The binder covered a surface with two main parts: a helical stretch with exposed nonpolar side chains, and a group of arginine-rich loops beside a short helix near the C-terminus. This surface belongs to a nitroreductase domain-containing protein from Actinomycetota.

Target sequence: MSDADNLYSILSTTRSIRRISDKPVDDATLERVLQAAIWAPSGGNRQPWRIIAVRDRALKQKLGEIYAAEWAKYVEMNMKRVEGMPENIVEATRTGLAVGTRLAESLADVPVVIMFIHDPREVFVTDGNLGRTPVVGGASLYPAVQNLLLAARAEGLGGVLTTLISASEVKVRELLEIPEPWGVYAMVPLGHPMGKHGPLRRAPLSQMVKYDRWSD

Starting minibinder, 90 residues: GKAEQLAILLFMKEVVEKLDPKHPDYDLLKLLFNLYNYYFGAEDADSPETVKALDDIAQYFMEIFKKLKHLRFVAEKYAGQSEMIASVLQ

Predicted complex (target, then binder):
């Protein structure tokens, strides 16, 4: 299989995985996946990330408690949005959240939880003065997370990028003894996928890509 | 089938895009589209639960859409690809 065939096979089959086995991830496999993360590009090669790979069960239990509190707020918001709708729509919403709730409740059972932290002094926000929510600050941060997820897929692992726990950054910093001014920008529960996972489904390329100018 | 599900997704998207954001049903239709899209991309896309959710959401969207006479042309565009969409033209 060519390098291109291998790459596109990985790209087209790397989906978010929230049902994760408690089967251990060996040290050599984890190290290869972490190495892939730090190959990511960053502005000026500043590498403004650091990675904390959390294996300790007691720490994962406490991370799970912090994350579950943020997840519960997310659930409440979504259930409120469908309040008063037909019961089958309310149930569809509840069912769609269930896999995330299970992950939150069982985070300690995930073999490793990868925490991505950033040095805000080394991240530039070049779109900060446009009068809309800036997004460019993540350009030197999230490629590392995606590299990790792609490498995990290549090793037969899976996980999900979640940012919800960042709302409780102060609690995470205290728990993991992260010094100021470092911030938390992603959590990736990582391990062997459980259950059957379908193919990626996306809207057509023609809806996402325009050439030269905007067009309908 | 999967082709019909995609047609319904594209139909819902176009309805929301063309609907006046001040319309009383705009937020509801947008919410239903977002929920449909979530299940369309779900990790268990073929599960009975996901298929049921896609059908339920689409049916409710169609019930509301029937009131939007000025957007009927959107249903006409996709009717050949979905019996559910075609049925709103009856």
């Amino acid at each position: 299989m060519s390098d291109a065939d291998n790459l596109y096979s990985i790209l087209s089959t790397t989906r978010s995985i929230r049902r994760i086995s408690d089967k251990p991830v060996d040290d050599a496999t984890l190290e290869r996946v972490l190495q892939a993360a730090i190959w990511a590009p960053s502005g000026g090669n500043r590498q403004p990330w650091r990675i904390i790979a959390v294996r300790d069960r007691a720490l994962k239990q406490k991370l799970g408690e912090i994350y579950a509190a943020e997840w519960a707020k997310y659930v409440e918001m979504n259930m409120k949005r469908v309040e008063g709708m037909p019961e089958n729509i309310v149930e569809a919403t509840r069912t769609g959240l269930a896999v995330g709730t299970r992950l939150a409740e069982s985070l300690a059972d995930v073999p490793v939880v990868i925490m991505f932290i950033h040095d805000p002094r080394e991240v530039f926000v070049t779109d900060g003065n446009l009068g809309r929510t800036p997004v460019v600050g993540g350009a030197s941060l999230y490629p590392a997370v995606q590299n990790l997820l792609l490498a995990a897929r290549a090793e037969g692992l899976g996980g999900v990028l979640t940012t919800l726990i960042s709302a409780s950054e102060v609690k995470v910093r205290e728990l993991l003894e992260i010094p100021e001014p470092w911030g938390v920008y992603a959590m990736v529960p990582l391990g062997h996928p459980m259950g059957k996972h379908g193919p990626l489904r996306r809207a057509p390329l023609s809806q996402m890509v325009k050439y030269d100018r905007w067009s309908d | 089938g999967k082709a019909e599900q995609l047609a319904i997704l594209l139909f819902m998207k176009e309805v929301v895009e063309k609907l006046d954001p001040k319309h009383p049903d705009y937020d509801l239709l947008k919410l239903l589209f977002n929920l449909y899209n979530y299940y369309f991309g779900a990790e268990d896309a073929d599960s009975p639960e996901t298929v049921k959710a896609l059908d339920d959401i689409a049916q409710y969207f169609m019930e509301i859409f029937k009131k939007l006479k000025h957007l009927r042309f959107v249903a006409e565009k996709y009717a050949g690809q979905s019996e559910m969409i075609a049925s709103v033209l009856q």

None of these binders was made or tested, so all structures and binding outcomes are computed predictions. Each candidate was built on and compared with the baseline, meaning the best design up to that point. All changes were in the binder.

## Candidate 1: A53F

Predicted binding to the target improved under A53F. On helix 3, alanine had only grazed target A92, whereas phenylalanine lay against target E91, A92 and T95. The ring probably filled spare room along the target helix, and this candidate became the baseline.

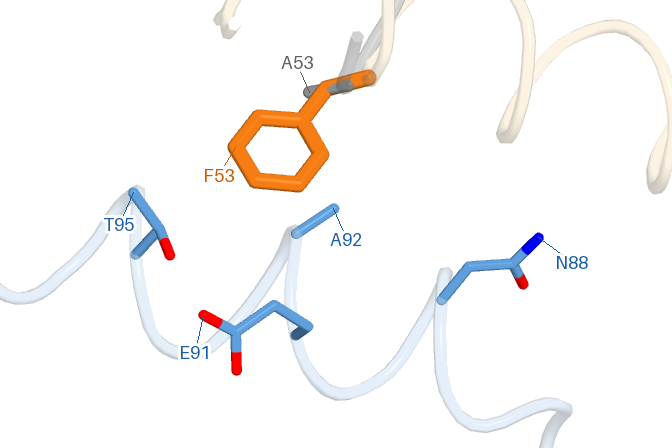
A53F beside target N88, E91, A92 and T95, with the old side chain gray, the new one orange and target residues blue. The close-ups each come from a single predicted structure, whose polar contacts are dashed; only those that persist from model to model count as bonds in the text.

## Candidate 2: F53N

The modelled interaction between the target and the F53N variant suffered. Asparagine still met target A92 but no longer reached E91 or T95, suggesting that a short polar side chain covered too little of this patch. The baseline kept F53.

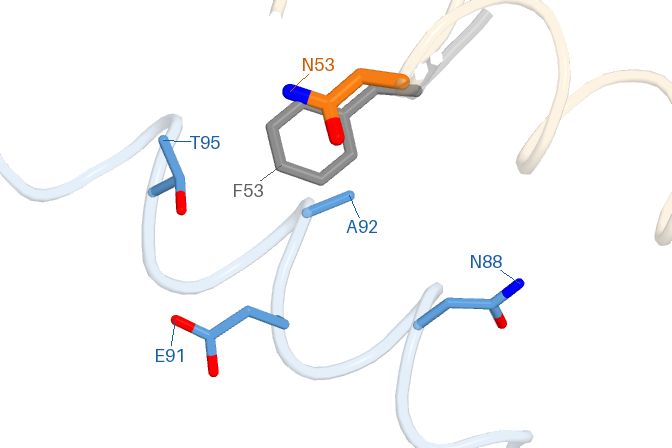
F53N beside target N88, E91, A92 and T95.

## Candidate 3: F53R

With F53R, the binder was expected to bind about as tightly. Arginine gave up target E91 but rested on A92 and T95, and hydrogen-bonded to the latter. Reaching T95 therefore seemed more important than having a ring. The baseline was unchanged.

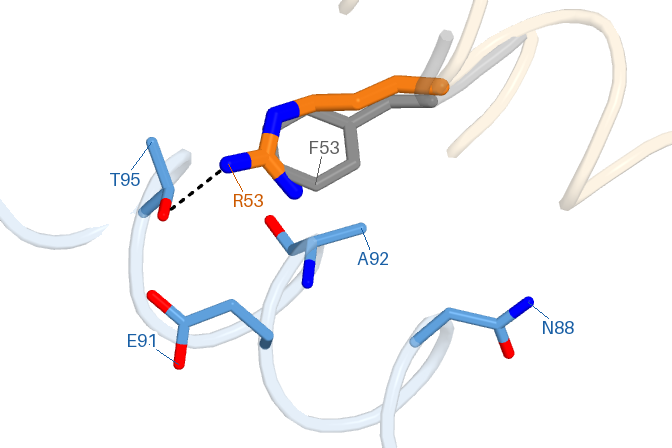
F53R with target N88, E91, A92 and T95.

## Candidate 4: L35T

With L35T, the computed association seemed to deteriorate sharply. The helix 2 leucine had made only faint contact with target I89, A92 and T93. The variant could not be placed reliably on the target, so its contacts offered no explanation. Threonine, smaller and less suited to helices, may have disturbed the binding face. Leucine stayed.

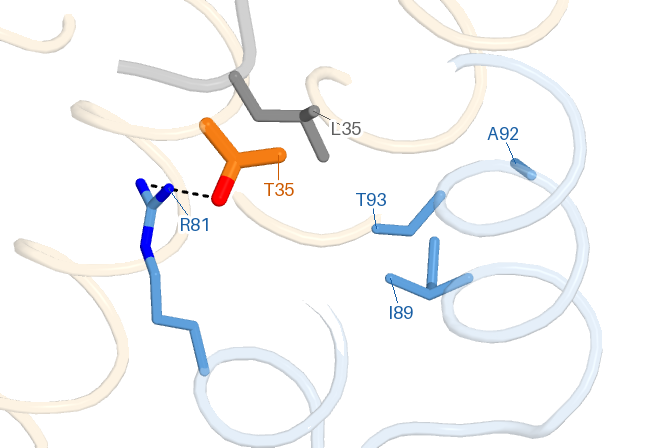
L35T with target R81, I89, A92 and T93.

## Candidate 5: I57W

I57W was predicted to make the binder a much looser partner. The helix 3 isoleucine had brushed target I89 and A92, while tryptophan pressed against A92 and G96. Contacts shifted elsewhere too: binder L28 lost target M85, and binder L31 traded target V82 for N78. The bulky ring probably pushed the helices out of their fit, and it was not kept.

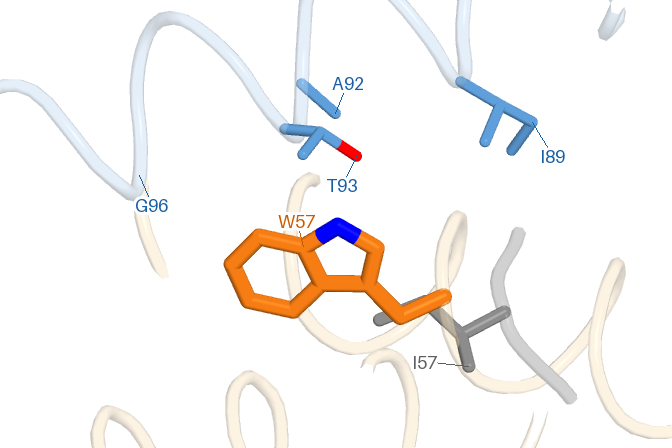
I57W near target I89, A92, T93 and G96.

## Candidate 6: L28D

Under L28D, predicted binding improved greatly. Leucine on helix 2 had leaned on target M85. Aspartate kept that contact and formed a salt bridge with target R81, while binder L32 settled against target I89. A negative charge apparently suited this spot beside an arginine, and D28 joined F53 in the baseline.

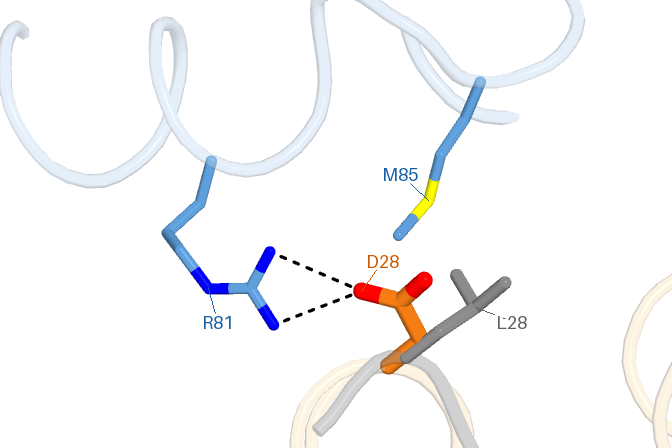
L28D beside target R81 and M85.

## Candidate 7: F40K

The computed interaction suffered in the F40K variant. Near the end of helix 2, phenylalanine had lain against target R201 and hydrogen-bonded to it through the backbone. Lysine instead brought a positive charge close to that arginine, which probably repelled it. Binder Q5 also lost its hydrogen bond to target R201, and binder L6 and L10 left target P204. The change was dropped.

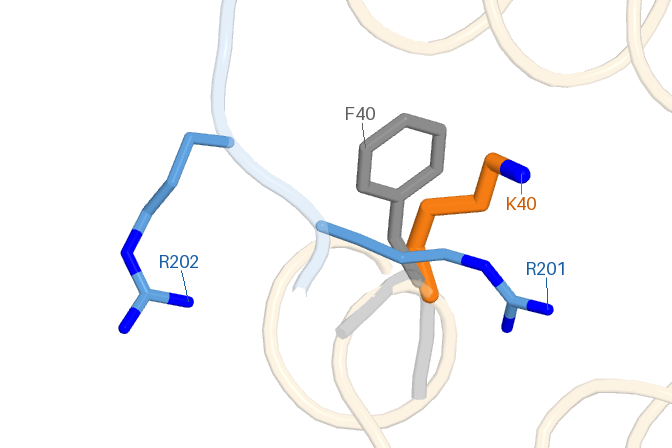
F40K beside target R201 and R202.

## Candidate 8: F40V

With F40V, the binder was expected to bind less tightly. Valine preserved the backbone hydrogen bond to target R201 but not the packing against it, and binder L10 and E43 lost their packing with target Q207 and R15, respectively. A small nonpolar group seemed a poor substitute for the ring, so the baseline kept F40.

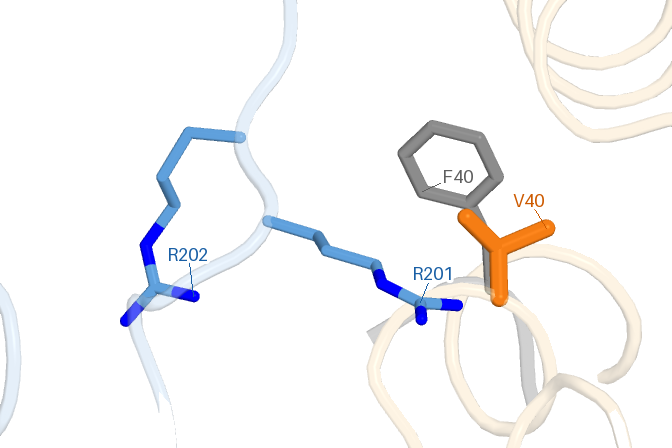
F40V with target R201 and R202.

## Candidate 9: K13M

With K13M, the modelled association seemed to improve. Lysine on helix 1 had scarcely reached target Q207, whereas methionine nestled against target M208. This nonpolar pairing plausibly outweighed the lost contact between binder L6 and target P204. M13 was carried forward with D28 and F53.

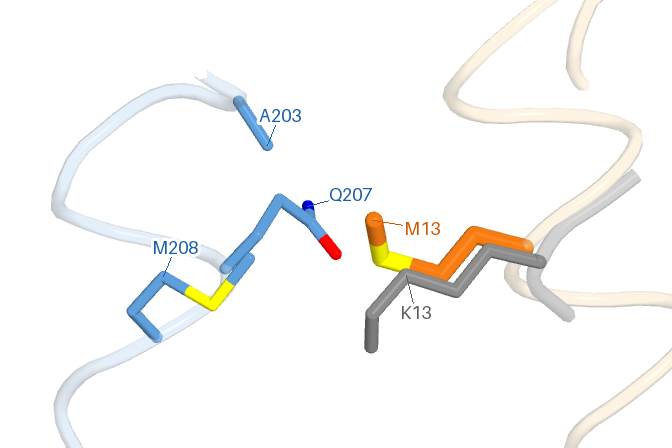
K13M near target A203, Q207 and M208.

## Candidate 10: L10P

L10P left the binder an essentially unchanged partner in the predictions. Leucine on helix 1 had rested on target P204 and Q207. Proline kept the former and made a backbone hydrogen bond to the latter. Proline usually strains a helix, but new contacts from binder M13 to target A203 and Q207, and from binder E17 to target W214, may have compensated. The baseline kept L10.

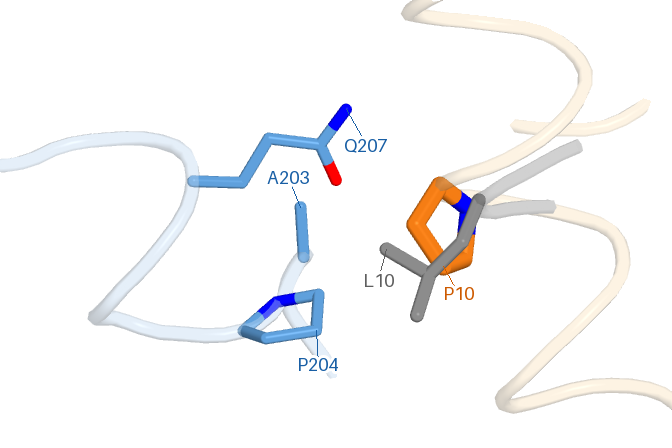
L10P beside target A203, P204 and Q207.

## Candidate 11: E49Q

Predicted binding was preserved under E49Q. Glutamate and glutamine alike only skimmed target T95 from helix 3, so the charge at this peripheral position seemed to matter little. The baseline stood.

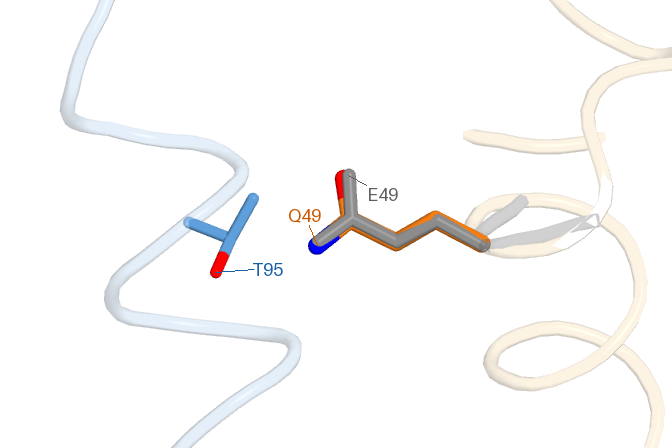
E49Q near target T95.

## Candidate 12: F40E

The modelled interaction between the target and the F40E variant suffered badly. Glutamate lay against target R201 and formed a salt bridge with it, but the hydrogen bonds to that arginine from the position 40 backbone and binder Q5 disappeared. Binder L10 and M13 also lost target Q207 and M208, respectively. The ring may have supported an arrangement that charge pairing could not, and the baseline retained it.

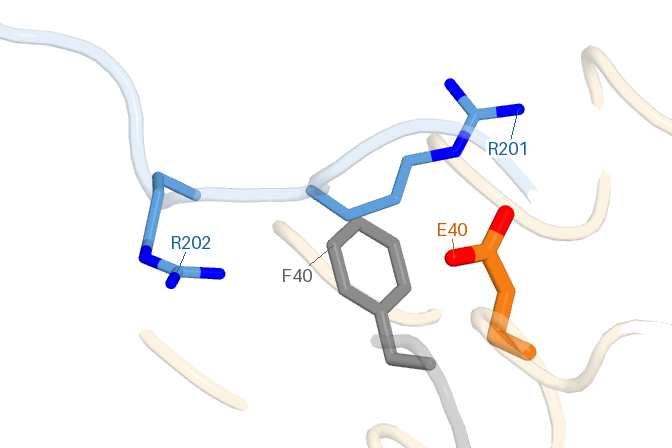
F40E beside target R201 and R202.

## Candidate 13: K2D

With K2D, the binder was expected to bind about as tightly as before. Lysine at the start of helix 1 had hardly met target R201, whereas aspartate formed a salt bridge with it. Binder M13 lost target M208, however, which perhaps cancelled the gain. The change was not adopted.

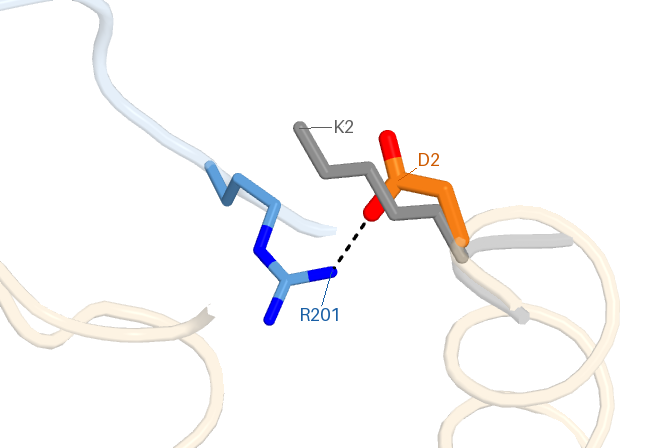
K2D near target R201.

## Candidate 14: Y39S

With Y39S, the computed association seemed to deteriorate severely. The helix 2 tyrosine had sat against target A92 and hydrogen-bonded to the backbone of A92 and G96. Serine made no lasting contact with the target, and neighbouring binder Y38 lost its hold on target G96. Serine was presumably too short to deliver its hydroxyl to the same place. Tyrosine stayed.

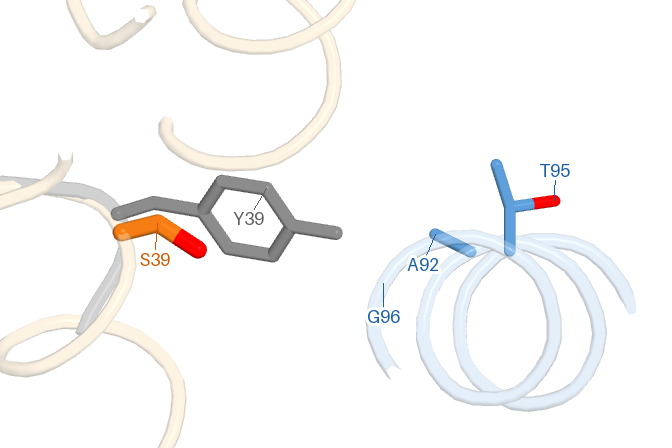
Y39S with target A92, T95 and G96.

## Candidate 15: E43Q

E43Q was predicted to leave the binder much the same partner. In the loop after helix 2, glutamine lost glutamate's salt bridge to target R19. It kept the contact with target R15 and the hydrogen bond to the backbone of target K196, and added packing against that lysine. The charge thus seemed dispensable, though the baseline kept E43.

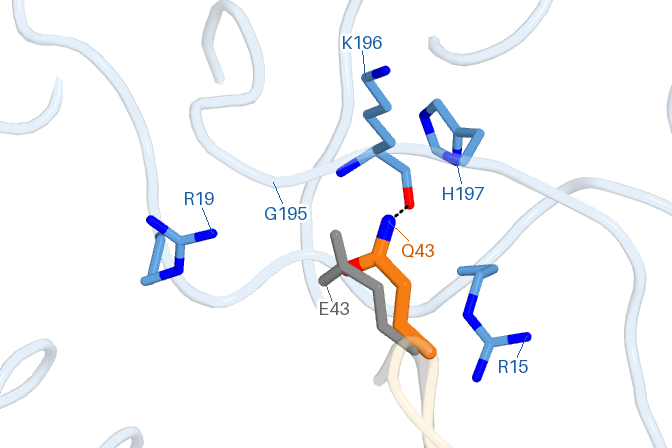
E43Q among target R15, R19, G195, K196 and H197.

## Candidate 16: L10M

Under L10M, modelled binding was preserved. Methionine covered target P204 and Q207 as leucine had and added a backbone hydrogen bond to Q207, while binder M13 gained target A203 and Q207. The extra contacts brought no clear advantage, and the baseline stood.

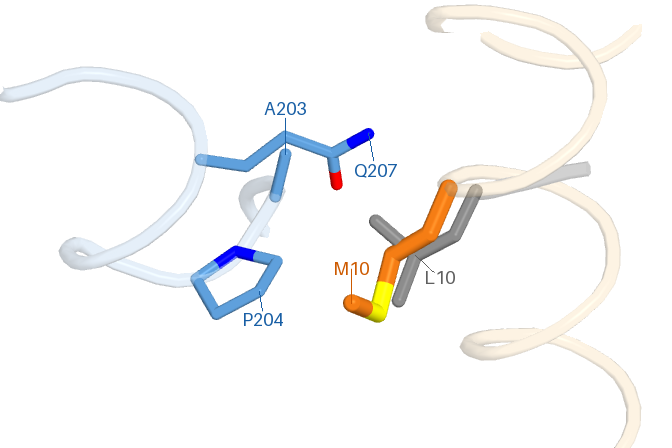
L10M beside target A203, P204 and Q207.

## The best design and what the predictions favored

Candidate 9, carrying K13M+L28D+A53F, ranked best overall. Its predicted binding was far better than that of the starting design, and its interface was modelled with confidence.

Final sequence: GKAEQLAILLFMMEVVEKLDPKHPDYDDLKLLFNLYNYYFGAEDADSPETVKFLDDIAQYFMEIFKKLKHLRFVAEKYAGQSEMIASVLQ

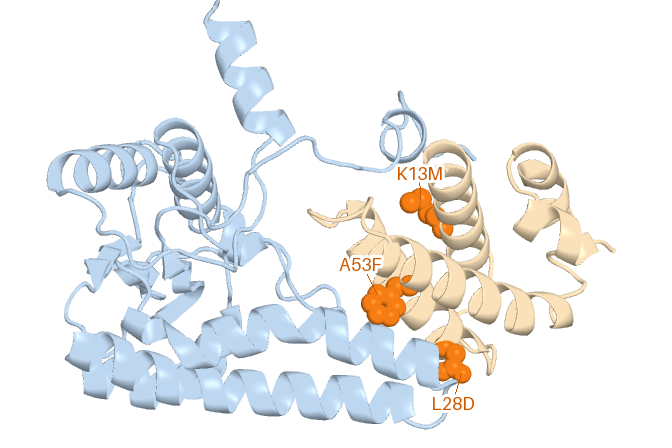
The whole final complex, with the target pale blue, the binder pale orange and the side chains of K13M+L28D+A53F as orange spheres.

Along the target's helical stretch, the predictions favored a side chain at binder position 53 long enough to reach target T95, with phenylalanine and arginine performing alike. Binder Y39 hydrogen-bonded to the target backbone alongside Y38, and serine could not replace it. Aspartate was strongly preferred over leucine at binder position 28, probably because of nearby target R81, although their salt bridge did not persist in the final model. Binder L31, L32, D56 and Y60 also lined this surface but were not varied.

Toward the target's C-terminus, the predictions favored phenylalanine at binder position 40 against target R201, and nonpolar methionine at position 13 against target M208. Binder positions 2, 10, 43 and 49 tolerated the changes tried without clear gain.

The changes to avoid, by these predictions, were short side chains at binder positions 39 and 53, threonine in place of L35, the bulk of tryptophan in place of I57, and lysine, valine or glutamate in place of F40. A new salt bridge did not improve predicted binding when packing was lost elsewhere.